# Computational notebook: an antibody Fv against a phage connector protein

The target was a gp6-like head-tail connector protein from a phage, and the sequence used may be only one domain of it. Proteins of this family help join the viral head to the tail.

Target sequence: MIQEIKDYLRIDDDADMGLEGIIQRGKKYLSRLTGTTLNFEEEDLPQQLLFDYCRYTINNSLEYFETNFATDILMLQLQEGVKACENESEA

The site comprised two helical stretches and the loops that follow them. The first ran from Lys28 to Thr34 and led into a loop at Gly35, Thr36 and Thr37. The second ran from Leu74 to Ser89, with Glu90 and Ala91 just beyond. The surface was mixed: Arg32 was positive, Glu88 was negative, and Leu33, Leu74, Leu78 and Val82 were greasy.

The binder was an antibody Fv, a VH paired with a VL. Residues were numbered sequentially along each chain, not by an antibody scheme.

Starting design, VH then VL: VH: QVQLVQSGAEVKKPGSSVKVSCKTSGGTFTNYWINWVRQAPGQGPEWMGRVFTEDGYTNYAQKFQGRITITADKSTSTAYMELSSLTSEDTAIYYCARTILIGGIFILAYWGQGTLVTVSS VL: QSVLTQPPSASGTPGQRVTISCSGSSSNIGLGRLNWYQHLPGTAPKLLMSSVNNRPSGVPARFSGSKSGTSASLAISGLRSEDEADYYCASSEGPLSPVVFGGGTKLTVL

Co-folded model of the target and the binder:
Amino acid sequence: MIQEIKDYLRIDDDADMGLEGIIQRGKKYLSRLTGTTLNFEEEDLPQQLLFDYCRYTINNSLEYFETNFATDILMLQLQEGVKACENESEA
Amino acid sequence: QVQLVQSGAEVKKPGSSVKVSCKTSGGTFTNYWINWVRQAPGQGPEWMGRVFTEDGYTNYAQKFQGRITITADKSTSTAYMELSSLTSEDTAIYYCARTILIGGIFILAYWGQGTLVTVSS
Amino acid sequence: QSVLTQPPSASGTPGQRVTISCSGSSSNIGLGRLNWYQHLPGTAPKLLMSSVNNRPSGVPARFSGSKSGTSASLAISGLRSEDEADYYCASSEGPLSPVVFGGGTKLTVL
Repeated sequence: MIQEIKDYLRIDDDADMGLEGIIQRGKKYLSRLTGTTLNFEEEDLPQQLLFDYCRYTINNSLEYFETNFATDILMLQLQEGVKACENESEA
Repeated sequence: QVQLVQSGAEVKKPGSSVKVSCKTSGGTFTNYWINWVRQAPGQGPEWMGRVFTEDGYTNYAQKFQGRITITADKSTSTAYMELSSLTSEDTAIYYCARTILIGGIFILAYWGQGTLVTVSS
Repeated sequence: QSVLTQPPSASGTPGQRVTISCSGSSSNIGLGRLNWYQHLPGTAPKLLMSSVNNRPSGVPARFSGSKSGTSASLAISGLRSEDEADYYCASSEGPLSPVVFGGGTKLTVL
């Protein structure tokens, strides 16, 4: 995970960007938006949104993240909502 | 089945605070929103706020900002709502509710039994 | 956040069809973001309908929902005495936005 994010962001291994903290904040933020446990390791959409969250944070652009990724965020919410609908039916 | 069990009824004096508990059993506590909704006699339900149980992040209705505190304790699977500076206008049944995500919004799918809070002198 | 407006009361006789309306906005009802709750005296509210017209398991088929523009309707066909309750619509403009409730409709079964 962290090395994949460093590669995506083109960060030198020697740079200390506080990336682990940024990753944890990104995971928490995306989890709140969906109210679920997200699979950032195996699922493309959660992973890509996390990578872009990290990129926007490092580039001091985080205030634009929700606006610029509104469509992707909505798609994540819809796919997680289908899972919640199936769980409600079983309960 | 997920069940939300709330603390018992309370009688409070004006100016005091109340803290209501909401314990989750029969399911997962973390990574869910727990909402608080109250209903005063003869009134519709009123959303007060919510907490995300994984990290304690909160949203409060503007009306209650400054006198409401909502928390989550993962070790006991319990959420709490504290309301301070009580007046008679705060006499209501207080409910906790856990959500599911449907259609891009959180739906209040599982409700606690309610806690009557009476504020009188 | 937009107000959800309901009539304060409705009534019908057993076997009739009744409708309860909820008026909102393009950002909530217009996007299909409307839920209905049934509140029987002495019990917790119960989710009755989600996403305008999605009926959860265990809710009788005589309950149905629809919308037109920024207004939604809950319909109860074959009205029964146990349907006497308060009915609330609720919505939000997004997952991190406040939850808004209508003022409620008291349904009386005559």

Every structure and every binding effect below was computed; none was measured. The starting design had no reliably predicted placement on the target, so its contacts were unknown at the outset. It served as the first baseline.

## 1. VH W33Y

This mutant carried one substitution in the first VH loop (CDR-H1), tyrosine for tryptophan at position 33. Once W33Y was adopted, the binder was predicted to bind the target more loosely, and the baseline stayed as it was. Tyrosine is smaller than tryptophan and brings a hydroxyl, but neither version could be placed with confidence, so no contact was available to explain the result.

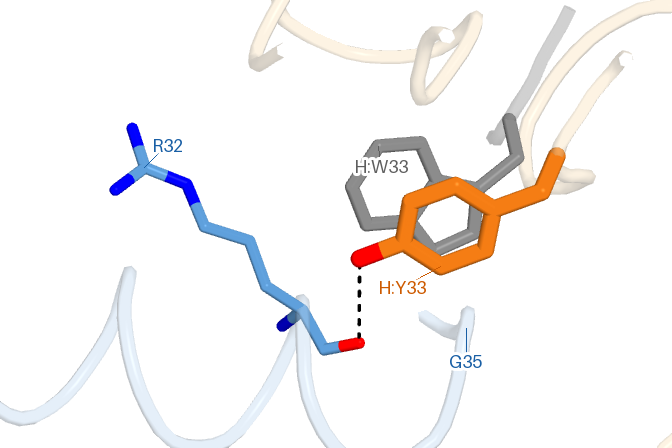
Close-up of VH W33Y, with the old side chain in gray, the new one in orange and target residues Arg32 and Gly35 in blue. Each close-up shows one of several predicted models, with close polar atoms joined by dashes; only those that persist from model to model count as bonds in the text.

## 2. VH D55T + I100Y

Two VH substitutions were made together: threonine for aspartate at position 55 in CDR-H2, and tyrosine for isoleucine at position 100 in CDR-H3. Binding to the target was assessed for the pair, and the mutant was predicted to bind less strongly than the baseline, which was kept. The first change removed a negative charge and the second put a larger aromatic in place of an aliphatic side chain. With no dependable pose before or after, the cost could not be assigned to either.

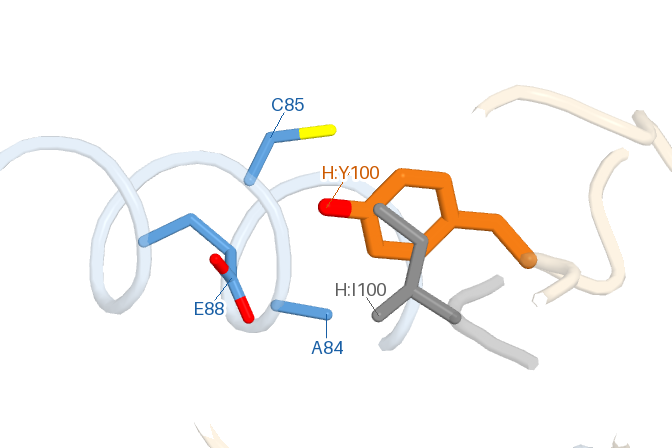
Close-up of VH I100Y, with target residues Ala84, Cys85 and Glu88 drawn.

## 3. VH L101R + G103E

Both substitutions fell in CDR-H3, arginine for leucine at position 101 and glutamate for glycine at position 103. The affinity predicted for L101R + G103E trailed that of the baseline, so neither was carried forward. Each put a charged side chain where there had been none, and burying charge is generally costly. Whether either side chain would have been buried could not be told, since the interface was still unresolved.

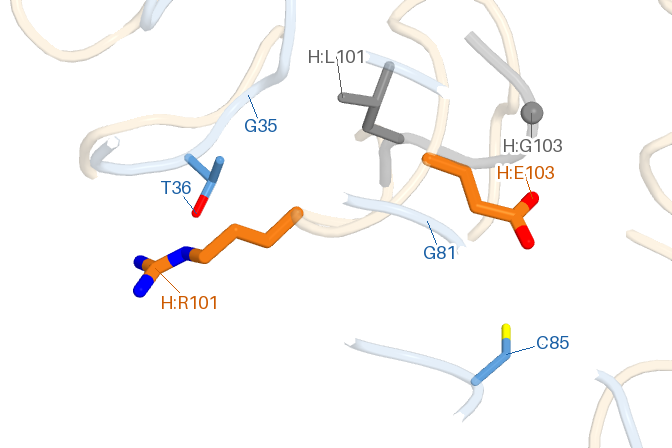
Close-up of VH L101R and G103E, with the old binder laid onto the new pose and target residues Gly35, Thr36, Gly81 and Cys85 drawn.

## 4. VH F29S + W33Y

The tyrosine at position 33 was tried again, now with serine for phenylalanine at position 29, also in CDR-H1. The effect of F29S + W33Y on target engagement was predicted to be a large improvement over the baseline, and the mutant became the new baseline.

A confident interface now appeared. Ser29 hydrogen-bonded to the target's Glu88. The Tyr33 side chain hydrogen-bonded to the backbone of Arg32 and lay against Arg32 and Gly35. Since W33Y alone had been predicted to do worse, the gain depended on F29S being present; F29S alone was not tried. A small polar residue probably suited the acidic Glu88 better than a bulky greasy one.

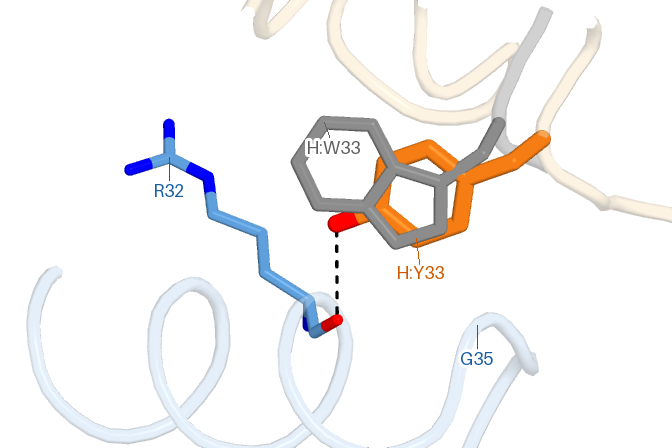
Close-up of VH W33Y, with target residues Arg32 and Gly35 drawn.

## 5. VH F52Y + I107P

This mutant combined tyrosine for phenylalanine at position 52 in CDR-H2 with proline for isoleucine at position 107 in CDR-H3. It was predicted to engage the target less strongly than the baseline did, and the baseline was unchanged.

In the baseline, Phe52 rested against Ser31, Arg32, Gly35 and Thr36 of the target, while Ile107 made no lasting contact. The mutant had no trustworthy pose. The added hydroxyl at 52 may have fitted poorly in a packed spot, but proline can also reshape a loop, and the two effects were not separated.

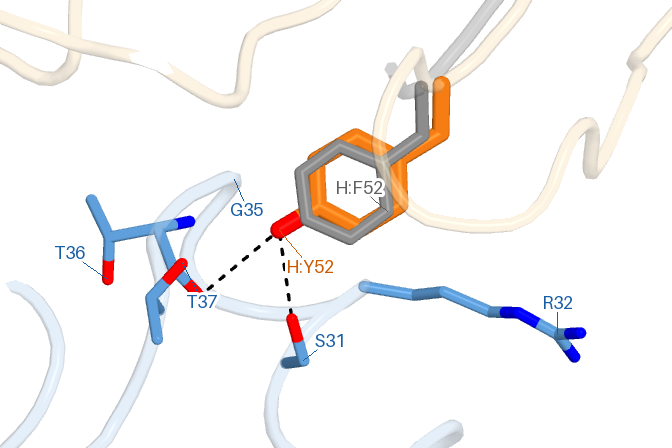
Close-up of VH F52Y, with target residues Ser31, Arg32, Gly35, Thr36 and Thr37 drawn.

## 6. VH Y32R + Y57L

Two tyrosines were replaced, Tyr32 in CDR-H1 by arginine and Tyr57 in CDR-H2 by leucine. Once Y32R + Y57L was adopted, the binder was predicted to bind far more loosely, and both tyrosines were retained.

Tyr32 had only grazed the target's Gly35, whereas Tyr57 had packed against Arg32. No confident placement remained for the mutant. Losing the aromatic ring beside Arg32 was a plausible cause, because rings often stack well on arginine. The new arginine at position 32 could have contributed too.

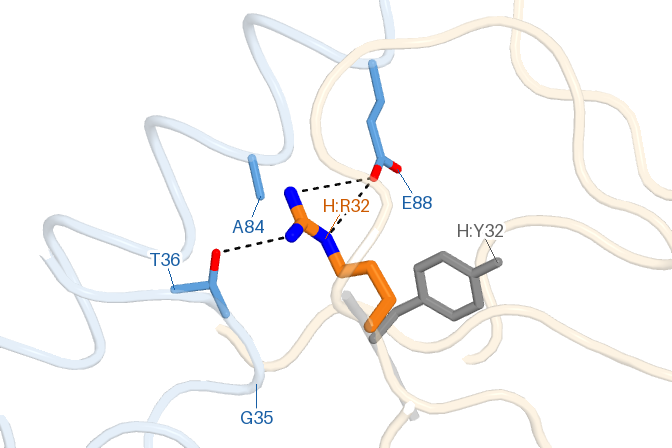
Close-up of VH Y32R, with target residues Gly35, Thr36, Ala84 and Glu88 drawn.

## 7. VH Y33N + F52L

Here asparagine replaced Tyr33 in CDR-H1 and leucine replaced Phe52 in CDR-H2. Binding to the target was assessed for the double mutant, which was predicted to bind far less strongly than the baseline. Neither substitution was kept.

Tyr33 had supplied a hydrogen bond to the backbone of Arg32 and packing on Arg32 and Gly35; Phe52 had covered Ser31, Arg32, Gly35 and Thr36. Both replacements were smaller and lacked a ring, which probably left this patch poorly covered. The pair did not show which loss mattered more.

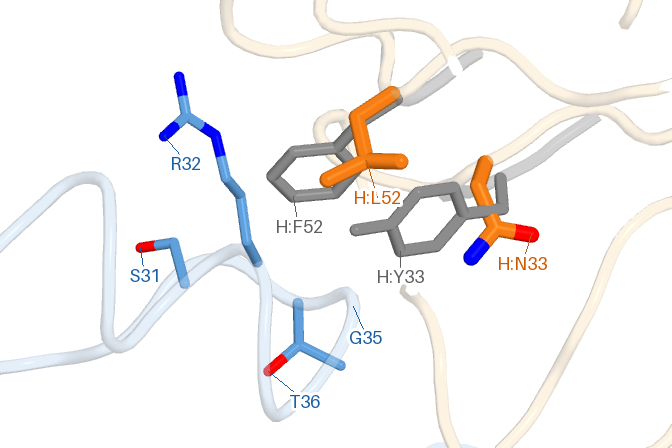
Close-up of VH F52L and Y33N, with target residues Ser31, Arg32, Gly35 and Thr36 drawn.

## 8. VH F52D

A single substitution put aspartate in place of Phe52 in CDR-H2. The affinity predicted for F52D trailed that of the baseline by a wide margin, and phenylalanine stayed.

This mutant isolated position 52. The packing on Ser31, Arg32, Gly35 and Thr36 was no longer confidently predicted. Aspartate might have been expected to attract Arg32, yet its charge evidently did not make up for the ring. The likeliest reason was that a short, charged side chain could not replace a broad hydrophobic one.

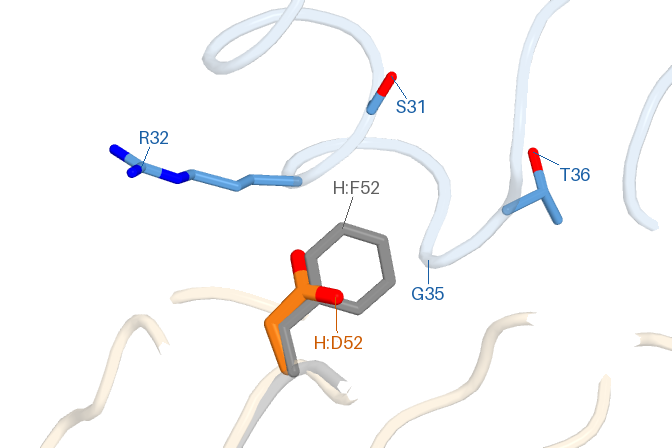
Close-up of VH F52D, with the mutant laid onto the earlier design's pose and target residues Ser31, Arg32, Gly35 and Thr36 drawn.

## 9. VH E54Q + VL P95V

One substitution was made in each chain: glutamine for glutamate at position 54 in CDR-H2 of VH, and valine for proline at position 95 in CDR-L3 of VL. The effect of E54Q + P95V on target engagement was predicted to be an improvement over the baseline, and the mutant replaced it.

Glu54 had made only slight contact with Ser31, Thr36 and Thr37; Gln54 hydrogen-bonded to Ser31. VL Pro95 had touched Leu33 and Gln77 lightly; Val95 packed firmly on Leu33. A hydrogen bond from VH Thr28 to the backbone of Asn87 was lost. A neutral amide and a greasy valine plausibly suited their neighbors, but the credit could not be divided.

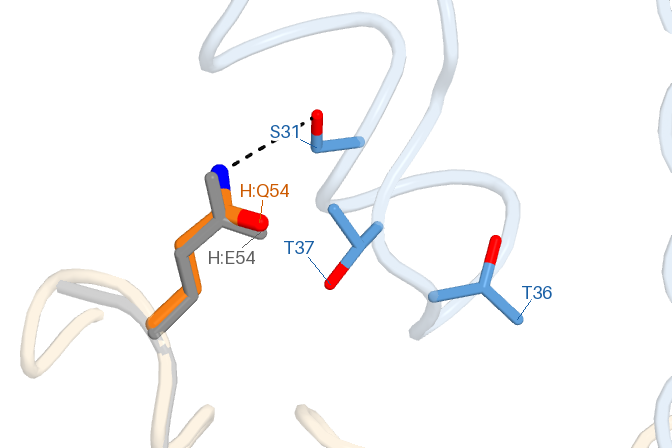
Close-up of VH E54Q, with target residues Ser31, Thr36 and Thr37 drawn.

## 10. VH Y57D

Aspartate replaced Tyr57 in CDR-H2. The mutant was predicted to engage the target far less strongly than the baseline did, so the tyrosine remained.

Tyr57 had packed on Arg32, and no reliable pose survived its replacement. This was the only change, so the predicted cost belonged to position 57. As at position 52, a negative charge near Arg32 was no substitute for an aromatic side chain, probably because the packing surface was lost.

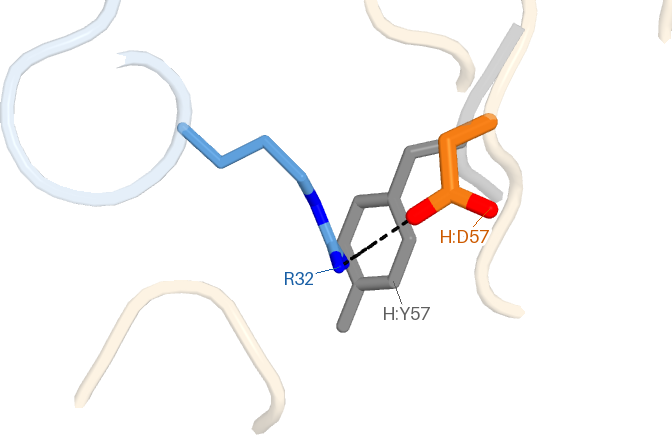
Close-up of VH Y57D, with target residue Arg32 drawn.

## 11. VH G27A + L101F

This mutant paired alanine for glycine at position 27 in CDR-H1 with phenylalanine for leucine at position 101 in CDR-H3. Once G27A + L101F was adopted, the binder was predicted to bind far more loosely, and the baseline was retained.

Gly27 had skimmed Glu88, and Leu101 had packed on Thr34 and Gln77. Neither contact was confidently retained. Phenylalanine may have been too bulky for the space that leucine filled, though the added methyl group at position 27 could not be excluded as a cause.

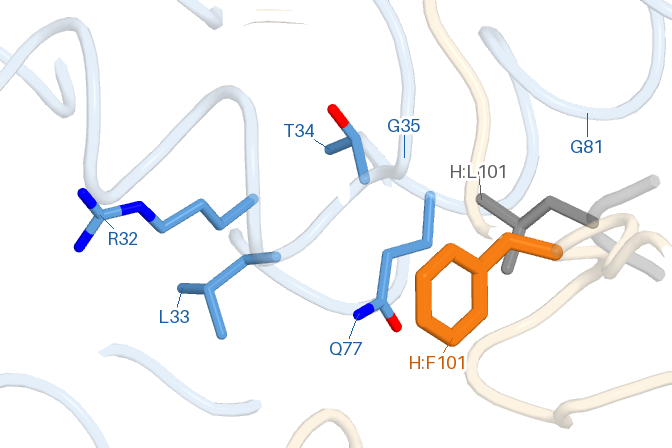
Close-up of VH L101F, with target residues Arg32, Leu33, Thr34, Gly35, Gln77 and Gly81 drawn.

## 12. VH G104L + VL V95P

Leucine replaced glycine at VH position 104 in CDR-H3, while VL position 95 went back from valine to proline. Binding to the target was assessed for the pair, and the mutant was predicted to bind about as strongly as the baseline. Neither substitution was carried forward.

Leu104 made only light contact with Leu74 and Gln77, much as Gly104 had, and Pro95 still packed on Leu33. Elsewhere, Thr28 regained hydrogen bonding to Asn87 and Arg98 packed on Glu88, but Leu101 lost its packing on Gln77 and Phe106 its packing on Thr34 and Gly35. These gains and losses may have roughly cancelled.

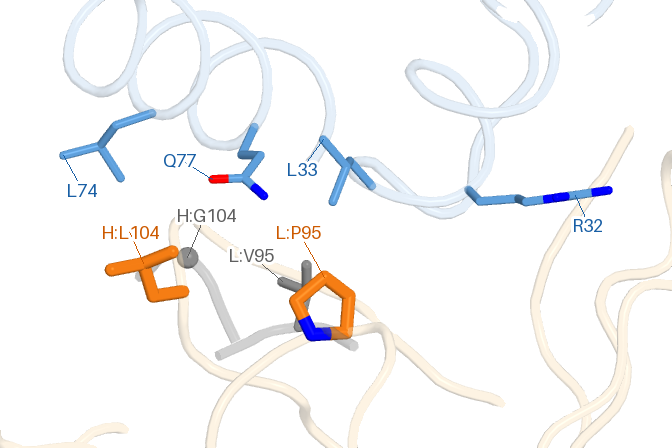
Close-up of VL V95P and VH G104L, with target residues Arg32, Leu33, Leu74 and Gln77 drawn.

## 13. VH Y33H

Histidine replaced Tyr33 in CDR-H1, with nothing else altered. The affinity predicted for Y33H fell far short of the baseline's, and tyrosine was kept.

Tyr33 had hydrogen-bonded to the backbone of Arg32 and packed on Arg32 and Gly35; histidine left no confident pose. Although histidine is also aromatic and polar, it is smaller and lacks the phenol group, so it probably could not fill both roles.

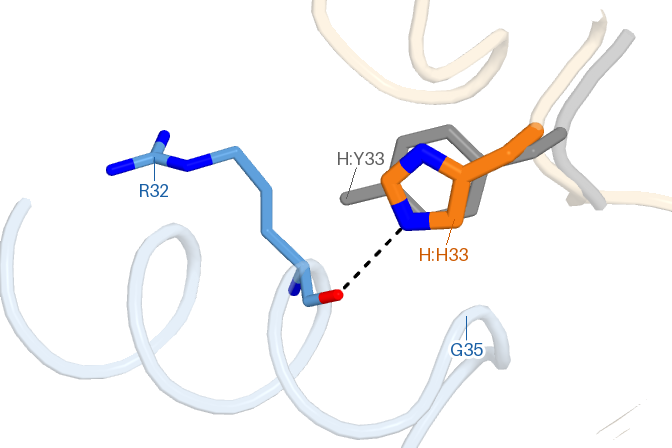
Close-up of VH Y33H, with target residues Arg32 and Gly35 drawn.

## 14. VH L101I

Isoleucine replaced leucine at position 101 in CDR-H3. The effect of L101I on target engagement was predicted to be a large improvement over the baseline, and the mutant became the new baseline.

The side chain at 101 packed on Thr34 and Gln77 both before and after, so its own contacts did not explain the gain. Around it, Ile100 now packed on Cys85, Ile102 on Leu78, and the backbone of Thr28 hydrogen-bonded to that of Asn87, while Phe106 lost Thr34 and Gly35. Isoleucine has the same size as leucine but branches closer to the backbone, which may have favored a better loop shape.

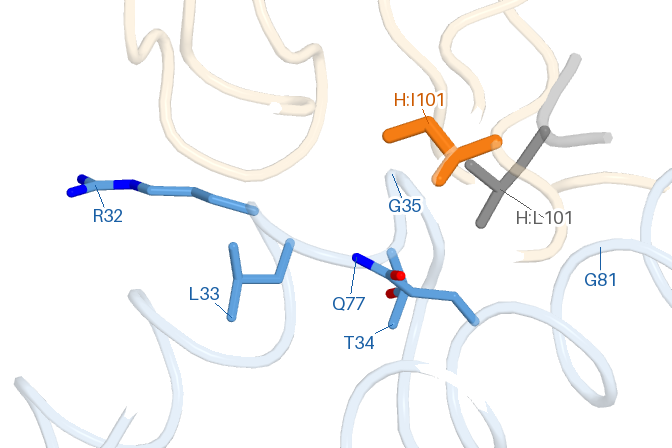
Close-up of VH L101I, with target residues Arg32, Leu33, Thr34, Gly35, Gln77 and Gly81 drawn.

## 15. VH F52W + I101Y

Tryptophan replaced Phe52 in CDR-H2, and tyrosine replaced the newly adopted Ile101 in CDR-H3. The mutant was predicted to engage the target far less strongly than the baseline did, and both residues were kept.

Phe52 had packed on Ser31, Arg32, Gly35 and Thr36, and Ile101 on Thr34 and Gln77. Neither set of contacts was confidently predicted afterwards. Both new side chains were larger, so crowding was a reasonable suspicion, with the share of each unknown.

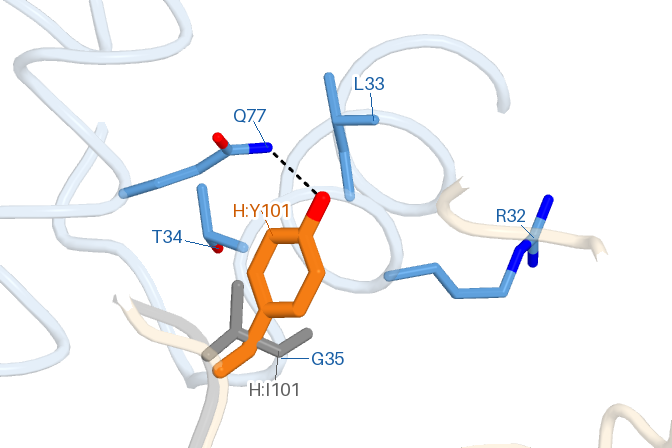
Close-up of VH I101Y, with target residues Arg32, Leu33, Thr34, Gly35 and Gln77 drawn.

## 16. VH F52D + I102K

Aspartate was placed at position 52 again, this time with lysine for isoleucine at position 102 in CDR-H3. Once F52D + I102K was adopted, the binder was predicted to bind far more loosely, and the baseline stood.

Phe52 had kept its packing on the Arg32 patch, and Ile102 had packed on Leu78, Gly81 and Val82. A charged lysine was a poor match for that greasy surface. Still, F52D alone had already been predicted to be very costly, so the effect of I102K remained unsettled.

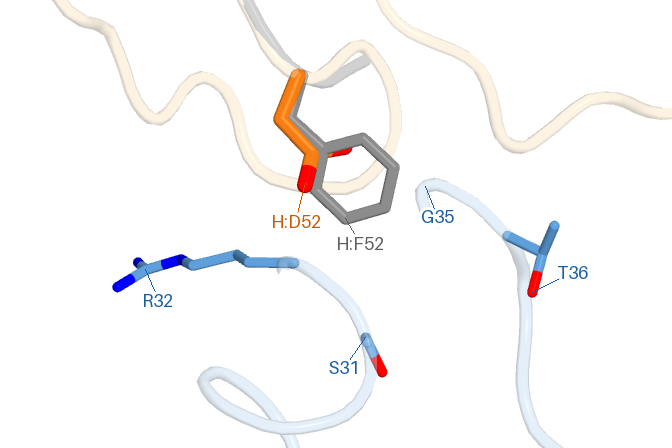
Close-up of VH F52D, with the mutant laid onto the earlier design's pose and target residues Ser31, Arg32, Gly35 and Thr36 drawn.

## The best design

The overall best was the mutant adopted in trial 14. It differed from the starting design by F29S, W33Y, E54Q and L101I in VH and P95V in VL. It was predicted to bind far more strongly than the start, through a confidently modelled interface.

Best design, VH then VL: VH: QVQLVQSGAEVKKPGSSVKVSCKTSGGTSTNYYINWVRQAPGQGPEWMGRVFTQDGYTNYAQKFQGRITITADKSTSTAYMELSSLTSEDTAIYYCARTIIIGGIFILAYWGQGTLVTVSS VL: QSVLTQPPSASGTPGQRVTISCSGSSSNIGLGRLNWYQHLPGTAPKLLMSSVNNRPSGVPARFSGSKSGTSASLAISGLRSEDEADYYCASSEGVLSPVVFGGGTKLTVL

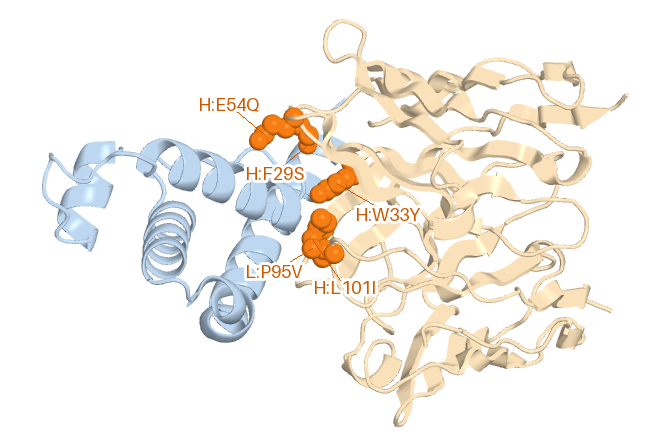
The whole final complex, with the target in pale blue, the binder in pale orange and the side chains that differ from the start as orange spheres.

## What this target wants from a binder

The predictions favored aromatic side chains around the target's Arg32. At VH 52, phenylalanine was best: aspartate failed alone, while tyrosine, leucine and tryptophan failed only in company. At VH 57, tyrosine was favored; aspartate failed alone and leucine in a pair. At VH 33, tyrosine both packed and hydrogen-bonded, and histidine could not replace it. Yet Tyr33 helped only alongside Ser29, a reminder that a substitution can depend on its neighbor. Negative charge was no replacement for these rings, although Asp55, at the edge, formed a modelled salt bridge with Arg32.

Near Glu88, the predictions favored small polar or positive groups: Ser29 hydrogen-bonded to it and Arg98 formed a salt bridge, though Arg98 was never varied.

Against Thr34, Gln77, Leu78 and Val82, CDR-H3 needed aliphatic side chains of the right shape. Isoleucine clearly beat leucine at 101; arginine, phenylalanine and tyrosine there all came out worse, each in a pair. Ile102 suited its greasy surroundings, and a charge there looks unwise but was not tested alone.

Gln54 and VL Val95 arrived together and remain a joint preference. Proline at VL 95 also packed on Leu33, so valine is not clearly essential. What to avoid, on these predictions, is trading the rings around Arg32 for small or charged side chains, and putting bulk or charge at VH 101.